Client: The target is a lactococcin 972 family bacteriocin from Spongiactinospora rosea: MITMAAVLVGVQTGPASAATYPVQLWMDKGSYNVGEYPYYSVTGPPYTPIYWSSTRDGSSTGEEDAYYGHRTDAHGNWTSFGGVWTSSHVGTWSKIAKLNGITATAYFSVC

The starting antibody Fv, numbered sequentially along each chain, is: VH: QVQLKESGPGLVAPSQSLSITCTVSGFSLTDFGVNWVRQPPGKGLEWLGMIWANGKTYYNSALKSRLSISKDNSKSQVFLKMNSLHTDDTARYYCARSENTTFAYWGQGTTLTVSS VL: DIQMTQSPASLSASVGETVTITCRASGNIRILLAWYQQKQGKSPQLLVYYANRLEDGVPSRFSGSGSGTQYSLKINSLQPEDFGSYYCQHEIQYVATFGGGTKLEIK

Backbone model:
């Protein structure tokens, strides 16, 4: 039971599952107003860099595998606020976190 | 083994500029941000600013006009500059590595005295 | 800009007592709060992050709690080595802020 198949891509190495972790991205709201800021939570492998990508209204925002020095802690967690939403951010968004080549996507809107 | 060490001039006259260096080891400045924090004698901690792994800088808004943070990744050094010093800038100055939103690794600090 | 109000500014307590230090934020900081201990003449040491997670090596008599705008650090069974100053800290939009500090004196 604890040796379930990897979520996306994985090499099973027997009882020691050092090669794969689920990657998850959670945001605190599905919709934001201008003047609010998002709260992001990521889970994944420990001590792992997080690369960010995003789209707005179906087009890249220019954030493409961007690295800001974010990485998961010893427990595989990363949590923080993002930047405040301004009128230039209005639209329908996807935000993508990538850890060791495995992605998780959150969808939300800014109004 | 993660280490940070501050070095600076010790004593500076008012109206002059401060330059302090944080030398790091056990990690790469391309992977972690570094913060500057000061503490006047007998007083609390005051965050001054930081430089992220990607080189972007952020500053305490009350001090922003006088501060400049830069780094040299190849030398493992982060630099703090502060202009127009006054006696209220007398403090112990620390550098600390970001661990996401927290500071788990600190230098020992270096004392700056601003006095004529 | 989030303001942090830490209380009390100073506190005296006896060995074996339980003390609580509080930190109030001017807006919701959603558990993005850390606690530090600083002994006289030493660098600050991280005790708690994400409001209630103990840093490795921190004794279990320390605990953090809170959500939203109100957060607390509790020290059960106070020991002589707990003397010093305590600071809360948060970060938003890459700008960090410390609380004003609490000086803990053991009688």

Consultant: Every structure and effect on binding here is computed rather than measured.

Client: What does heavy-chain Asn100→Ser do?

Consultant: It is predicted to be severely damaging. In CDR-H3, Asn100 hydrogen-bonds to the target's Arg71 backbone and to its Trp78, which it also rests against. Serine is probably too short to span both, and no reliable binding pose emerges.

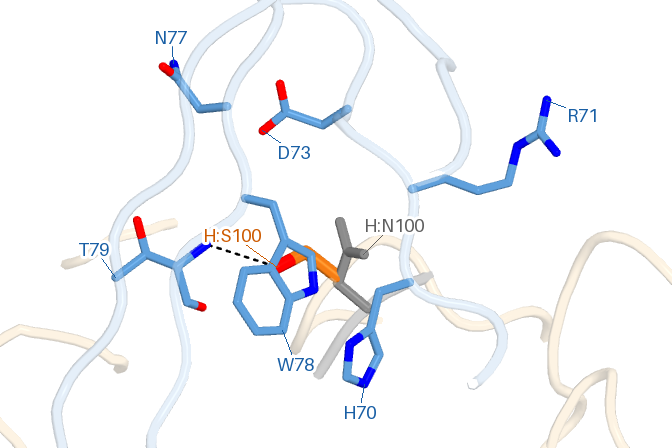
Heavy-chain Asn100→Ser near target Arg71 and Trp78, with the old side chain gray, the new one orange and target residues blue. Only one of the repeated predictions is pictured each time, with dashes for its possible hydrogen bonds; a bond that most other predictions lack is treated as absent in the text.

Client: What about light-chain Arg53→Ala with Tyr94→Leu?

Consultant: The pair is predicted to be tolerated, with no clear change, and is not kept. In CDR-L2, alanine gives up Arg53's salt bridge to target Asp73. In CDR-L3, position 94 trades a faint touch on target His70 for one on Gly83. The bridge seems dispensable, unless the leucine offsets its loss.

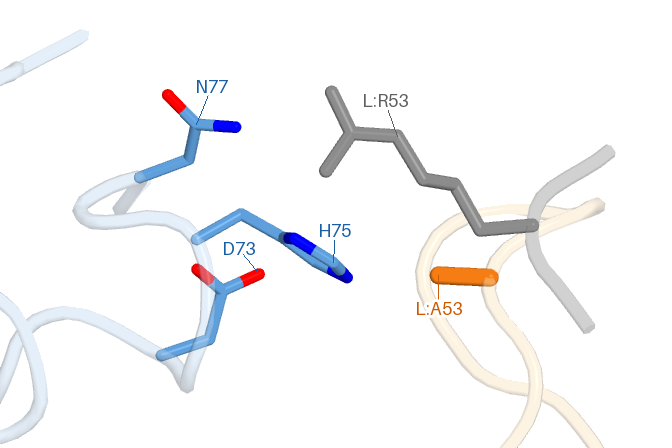
Light-chain Arg53→Ala beside target Asp73, His75 and Asn77.

Client: And light-chain Leu32→Phe with Tyr50→Phe?

Consultant: Heavy damage is predicted. Leu32, in CDR-L1, nestles against target Tyr39, Thr79, Ser80 and Phe81, while Tyr50, in CDR-L2, lies on Thr79 and hydrogen-bonds to its backbone. The variant has no convincing pose. Added bulk at 32, the missing hydroxyl at 50, or both could be responsible.

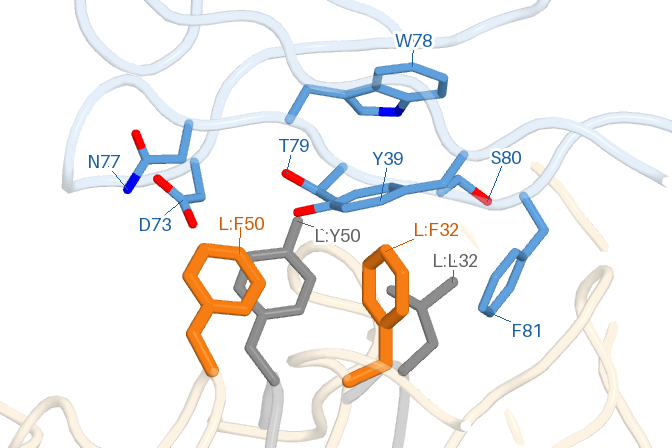
Light-chain Leu32→Phe and Tyr50→Phe with target Tyr39 and Thr79 to Phe81.

Client: How does light-chain Asn28→Ile fare?

Consultant: This edit is predicted to be damaging. Asn28, in CDR-L1, only grazes target Tyr37 and Phe81, and isoleucine makes no lasting contact. Elsewhere, light-chain Arg53 loses its salt bridge and heavy-chain Asn100 its bond to the target's Arg71 backbone. New heavy-chain contacts, including bonds to the target backbone at Tyr68 and Thr79, apparently do not compensate.

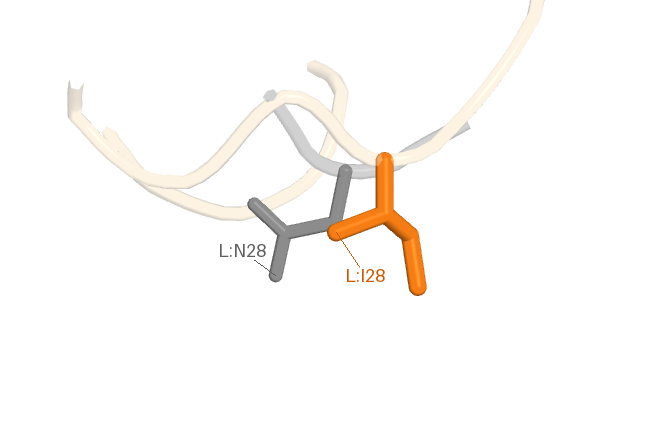
Light-chain Asn28→Ile, with no target residue close enough to show.

Client: And light-chain Asn28→Tyr?

Consultant: It is also predicted to be damaging, and its pose is uncertain. Asparagine's faint contacts explain neither result; perhaps a small polar residue suits this loop better than a bulky one.

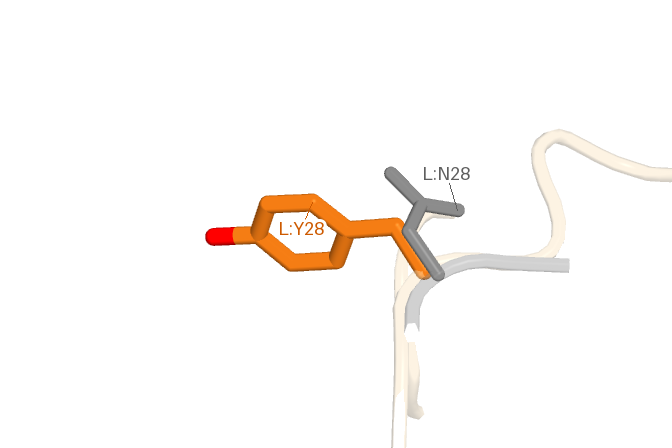
Light-chain Asn28→Tyr, with no target residue within drawing range.

Client: What happens with light-chain Ile31→Arg and Arg53→Gln?

Consultant: Together they are predicted to be damaging. Position 31, in CDR-L1, loses its slight touch on target Tyr39, position 53 loses the Asp73 bridge, and heavy-chain Asn100 releases the target's Arg71 backbone. Since an earlier pair tolerated losing that bridge, Arg31 is a suspect, but this step cannot separate them.

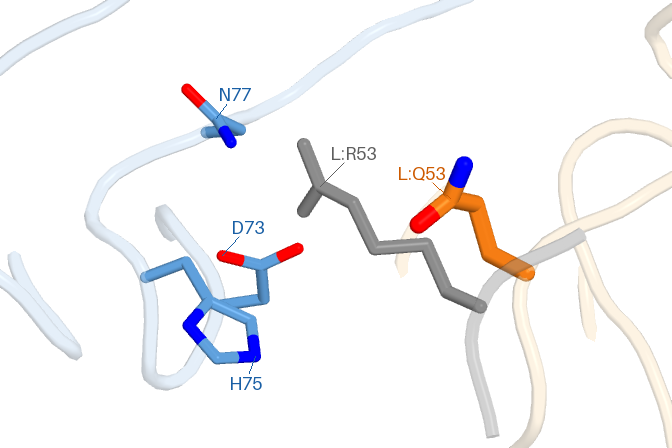
Light-chain Arg53→Gln near target Asp73, His75 and Asn77.

Client: What about light-chain Ile92→Trp with Gln93→Gly?

Consultant: These CDR-L3 edits are predicted to be advantageous, and both enter the best design so far. Tryptophan covers target Tyr37 and Phe81, as isoleucine did. Glycine gives up glutamine's contact with target Val84 and brushes Tyr37 and Phe81 to Gly83. Light-chain Tyr94 now settles on target Gly82 and Gly83, and heavy-chain Asn54 on Tyr68. Removing a side chain may let the loop approach more closely, though the credit belongs to the pair.

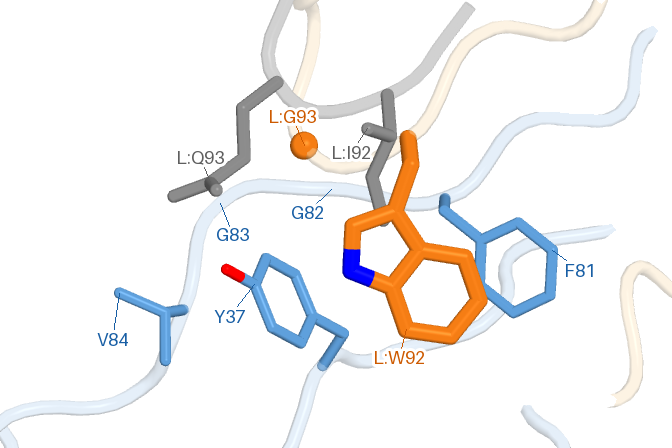
Light-chain Ile92→Trp and Gln93→Gly with target Tyr37 and Phe81 to Val84.

Client: On that background, what does heavy-chain Phe32→Met do?

Consultant: It is predicted to be very damaging. Both side chains lie against target Arg71 from CDR-H1, so the contacts alone do not explain it. A flat aromatic ring may suit arginine's charged group better than flexible methionine does.

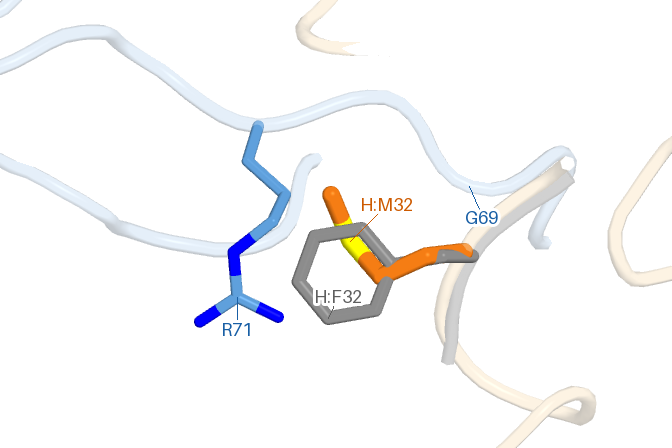
Heavy-chain Phe32→Met beside target Gly69 and Arg71.

Client: And light-chain Glu91→Tyr?

Consultant: The prediction is strongly damaging. Glu91, in CDR-L3, only skims target Ser80 and Phe81, yet tyrosine leaves no dependable pose. The ring may not fit, or glutamate may support the loop's shape.

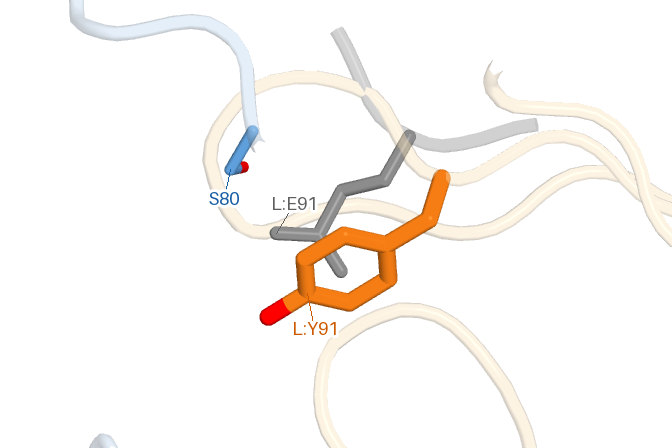
Light-chain Glu91→Tyr near target Ser80.

Client: How about light-chain Arg30→Gly with Asp56→Thr?

Consultant: That combination is predicted to be damaging. From CDR-L1, Arg30 forms a salt bridge with target Asp28, lies along Tyr39 and Phe81, and bonds to Tyr39 through its own backbone. Glycine hardly reaches the rings, although light-chain Ile31 takes over the hydrogen bond. Position 56, in CDR-L2, loses only a marginal touch on target Tyr47, so removing arginine is the likelier cause.

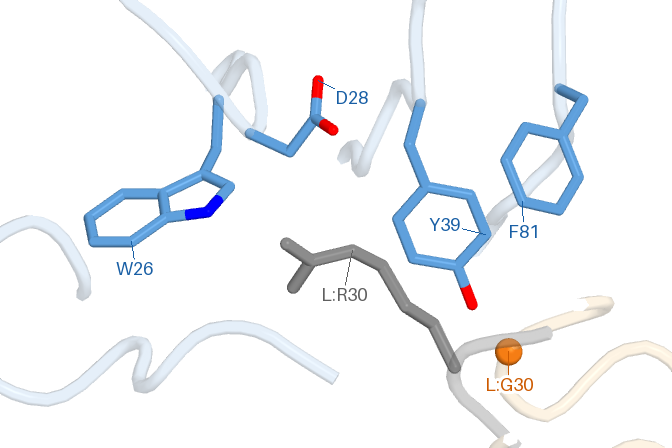
Light-chain Arg30→Gly with target Asp28, Tyr39 and Phe81.

Client: What of heavy-chain Trp52→Thr with light-chain Tyr94→Asn?

Consultant: They are predicted to be highly damaging. Trp52, in CDR-H2, covers target Tyr68 and His70, and Tyr94 covers Gly82 and Gly83. Neither small polar replacement holds a contact. Losing two broad surfaces probably outweighs a new bond from light-chain Trp92 to the target's Gly82 backbone, though each edit's share is unknown.

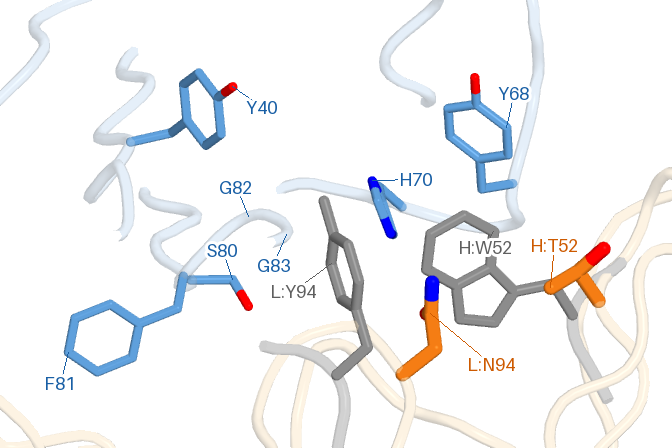
Heavy-chain Trp52→Thr and light-chain Tyr94→Asn with target Tyr68, His70, Gly82 and Gly83.

Client: And heavy-chain Asp31→Leu?

Consultant: Leucine is predicted to be damaging here. This CDR-H1 position keeps its backbone hydrogen bond to target Tyr67 and even adds packing against it. The contacts do not account for the decline, but aspartate's charge may complement nearby target Arg71.

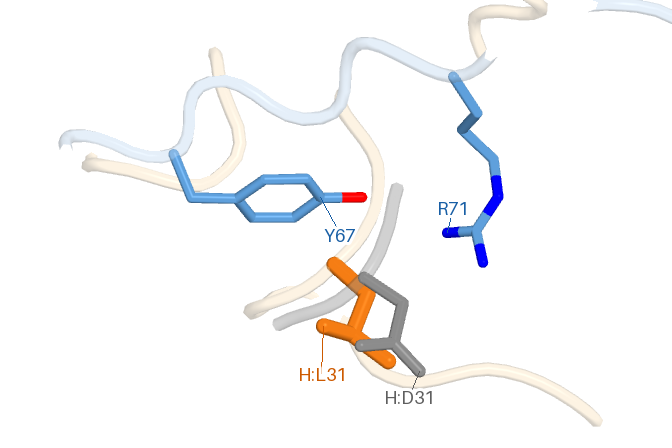
Heavy-chain Asp31→Leu near target Tyr67 and Arg71.

Client: What does heavy-chain Gly33→Leu do?

Consultant: It is predicted to be advantageous and joins the best design so far. Glycine at this CDR-H1 position makes no consistent contact, whereas leucine reaches target Gly69, and heavy-chain Ala53 now meets Tyr68. The hydrophobic side chain seems to fill space left open over the target's glycine.

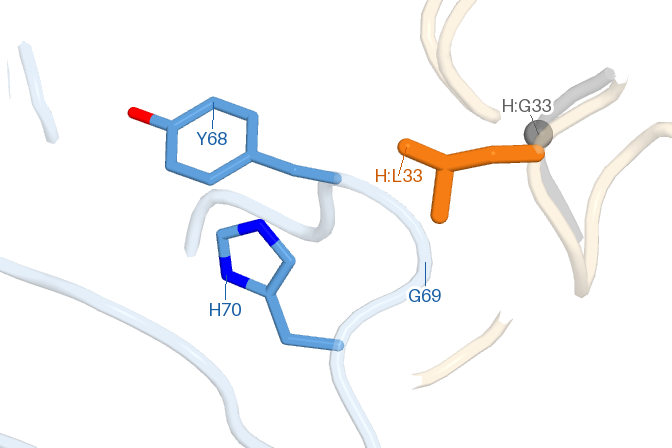
Heavy-chain Gly33→Leu against target Tyr68, Gly69 and His70.

Client: With that in place, what about light-chain Arg30→Tyr?

Consultant: This one is predicted to be damaging. Tyrosine still lies on target Tyr39 and Phe81, but the Asp28 salt bridge and the backbone bond to Tyr39 disappear, and heavy-chain Asn100 leaves target Trp78. As with the glycine variant, the result suggests that arginine's charge and reach matter.

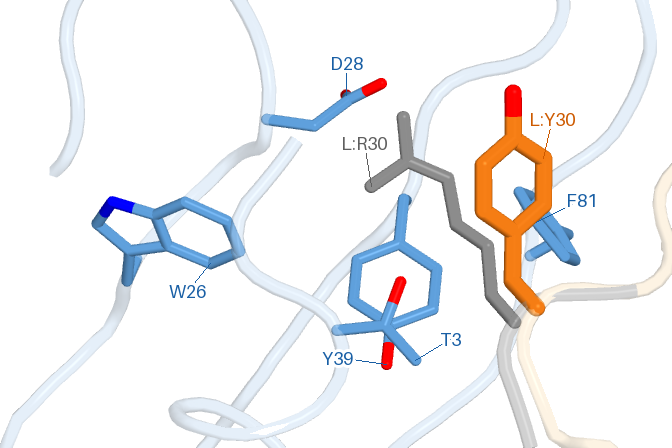
Light-chain Arg30→Tyr with target Asp28, Tyr39 and Phe81.

Client: And heavy-chain Asn100→Asp?

Consultant: Severe damage is predicted. In the best design so far, Asn100 simply rests on target Trp78, and aspartate yields no trustworthy pose. Their shapes are similar, so length cannot be the whole story at this position. A negative charge near target Asp73, or the loss of the amide's hydrogen-bond donor, may be the cost.

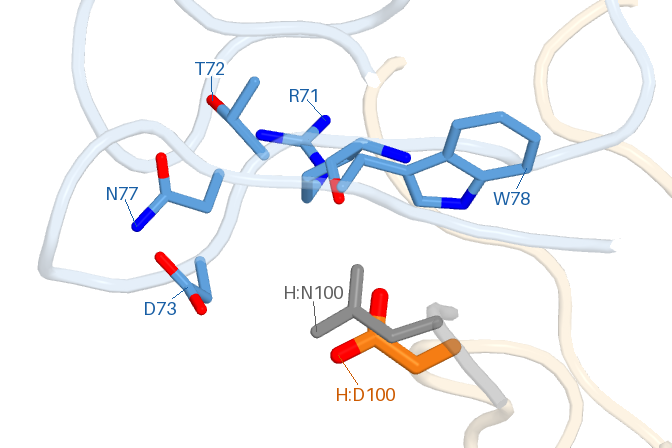
Heavy-chain Asn100→Asp near target Arg71, Asp73 and Trp78.

Client: What about heavy-chain Asn100→Leu with light-chain Ile29→Thr?

Consultant: The pair is predicted to be badly damaging. Asn100 sits on target Trp78, while Ile29, in CDR-L1, just brushes Phe81; the variant finds no credible pose. Threonine may contribute, but serine, aspartate and leucine all lack asparagine's amide, which suggests that this group matters.

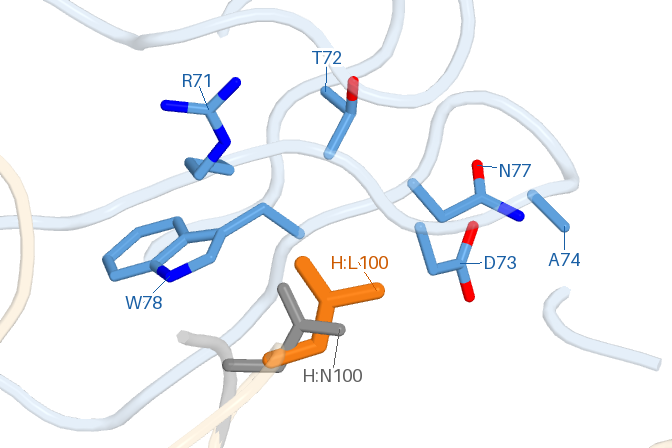
Heavy-chain Asn100→Leu, overlaid on the earlier design's pose, near target Arg71, Asp73 and Trp78.

Client: How does light-chain Trp92→Ile fare?

Consultant: Restoring isoleucine is predicted to be advantageous, and the edit is kept. It still contacts target Tyr37 and Phe81, while light-chain Gly93 gains a backbone-to-backbone bond with target Gly82. Heavy-chain Glu99 bonds through its backbone to target Trp78 as Asn100 withdraws from it. The smaller residue may let CDR-L3 sit closer, and the earlier pair's gain probably came from Gly93.

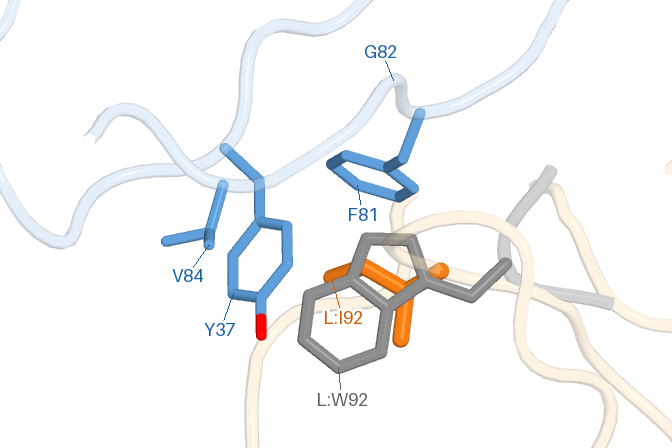
Light-chain Trp92→Ile with target Tyr37, Phe81 and Gly82.

Client: And light-chain Leu32→Phe by itself?

Consultant: It is predicted to be strongly damaging. Phenylalanine meets the same target residues, Tyr39 and Thr79 to Phe81. Light-chain Gly93 gains a backbone bond to Phe81, but heavy-chain Glu99 loses its bond to Trp78. The larger ring probably disturbs a snug fit, which could also explain the earlier result with Tyr50→Phe.

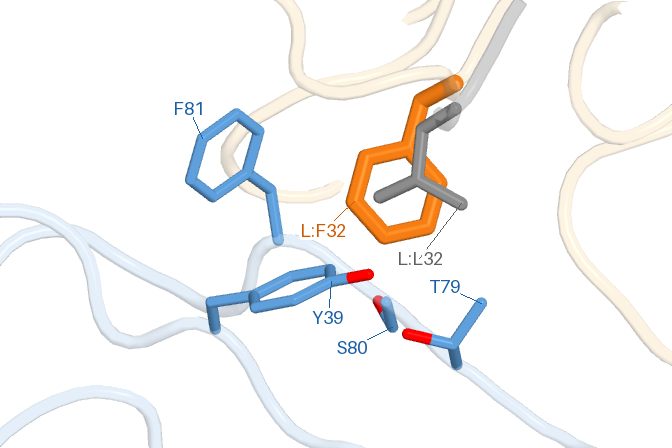
Light-chain Leu32→Phe against target Tyr39, Thr79, Ser80 and Phe81.

Client: Which design is best overall?

Consultant: The one that differs from the start only by heavy-chain Gly33→Leu and light-chain Gln93→Gly. It is predicted to be far better, with a confidently modelled interface. Its sequence is: VH: QVQLKESGPGLVAPSQSLSITCTVSGFSLTDFLVNWVRQPPGKGLEWLGMIWANGKTYYNSALKSRLSISKDNSKSQVFLKMNSLHTDDTARYYCARSENTTFAYWGQGTTLTVSS VL: DIQMTQSPASLSASVGETVTITCRASGNIRILLAWYQQKQGKSPQLLVYYANRLEDGVPSRFSGSGSGTQYSLKINSLQPEDFGSYYCQHEIGYVATFGGGTKLEIK

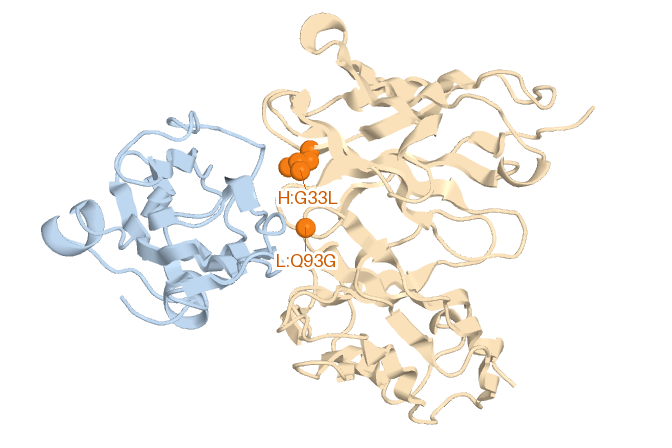
The final complex, with the target pale blue, the binder pale orange and the side chains changed from the start as orange spheres.

Client: So what does this target want from a binder?

Consultant: Along the target's Tyr67 to Arg71 loop, the predictions favor heavy-chain Asp31, an aromatic Phe32 against Arg71, a hydrophobic Leu33 over Gly69 and probably a broad Trp52 on Tyr68. They also favor keeping heavy-chain Asn100, although its lack of a steady contact in the final design leaves the reason unclear.

Around the target's Tyr39 and Thr79 to Phe81, they favor positively charged light-chain Arg30 paired with Asp28, and medium-sized aliphatic residues at light-chain 32 and 92. Light-chain Gly93 allows backbone pairing with target Gly82, with Tyr94 lying alongside. The light-chain Arg53 bridge appears less important.

The predictions disfavor large rings at light-chain 32, 91 and 92, bulky replacements for light-chain Asn28, and stripping both aromatic side chains from heavy-chain 52 and light-chain 94. A close fit seems to count for more than added bulk.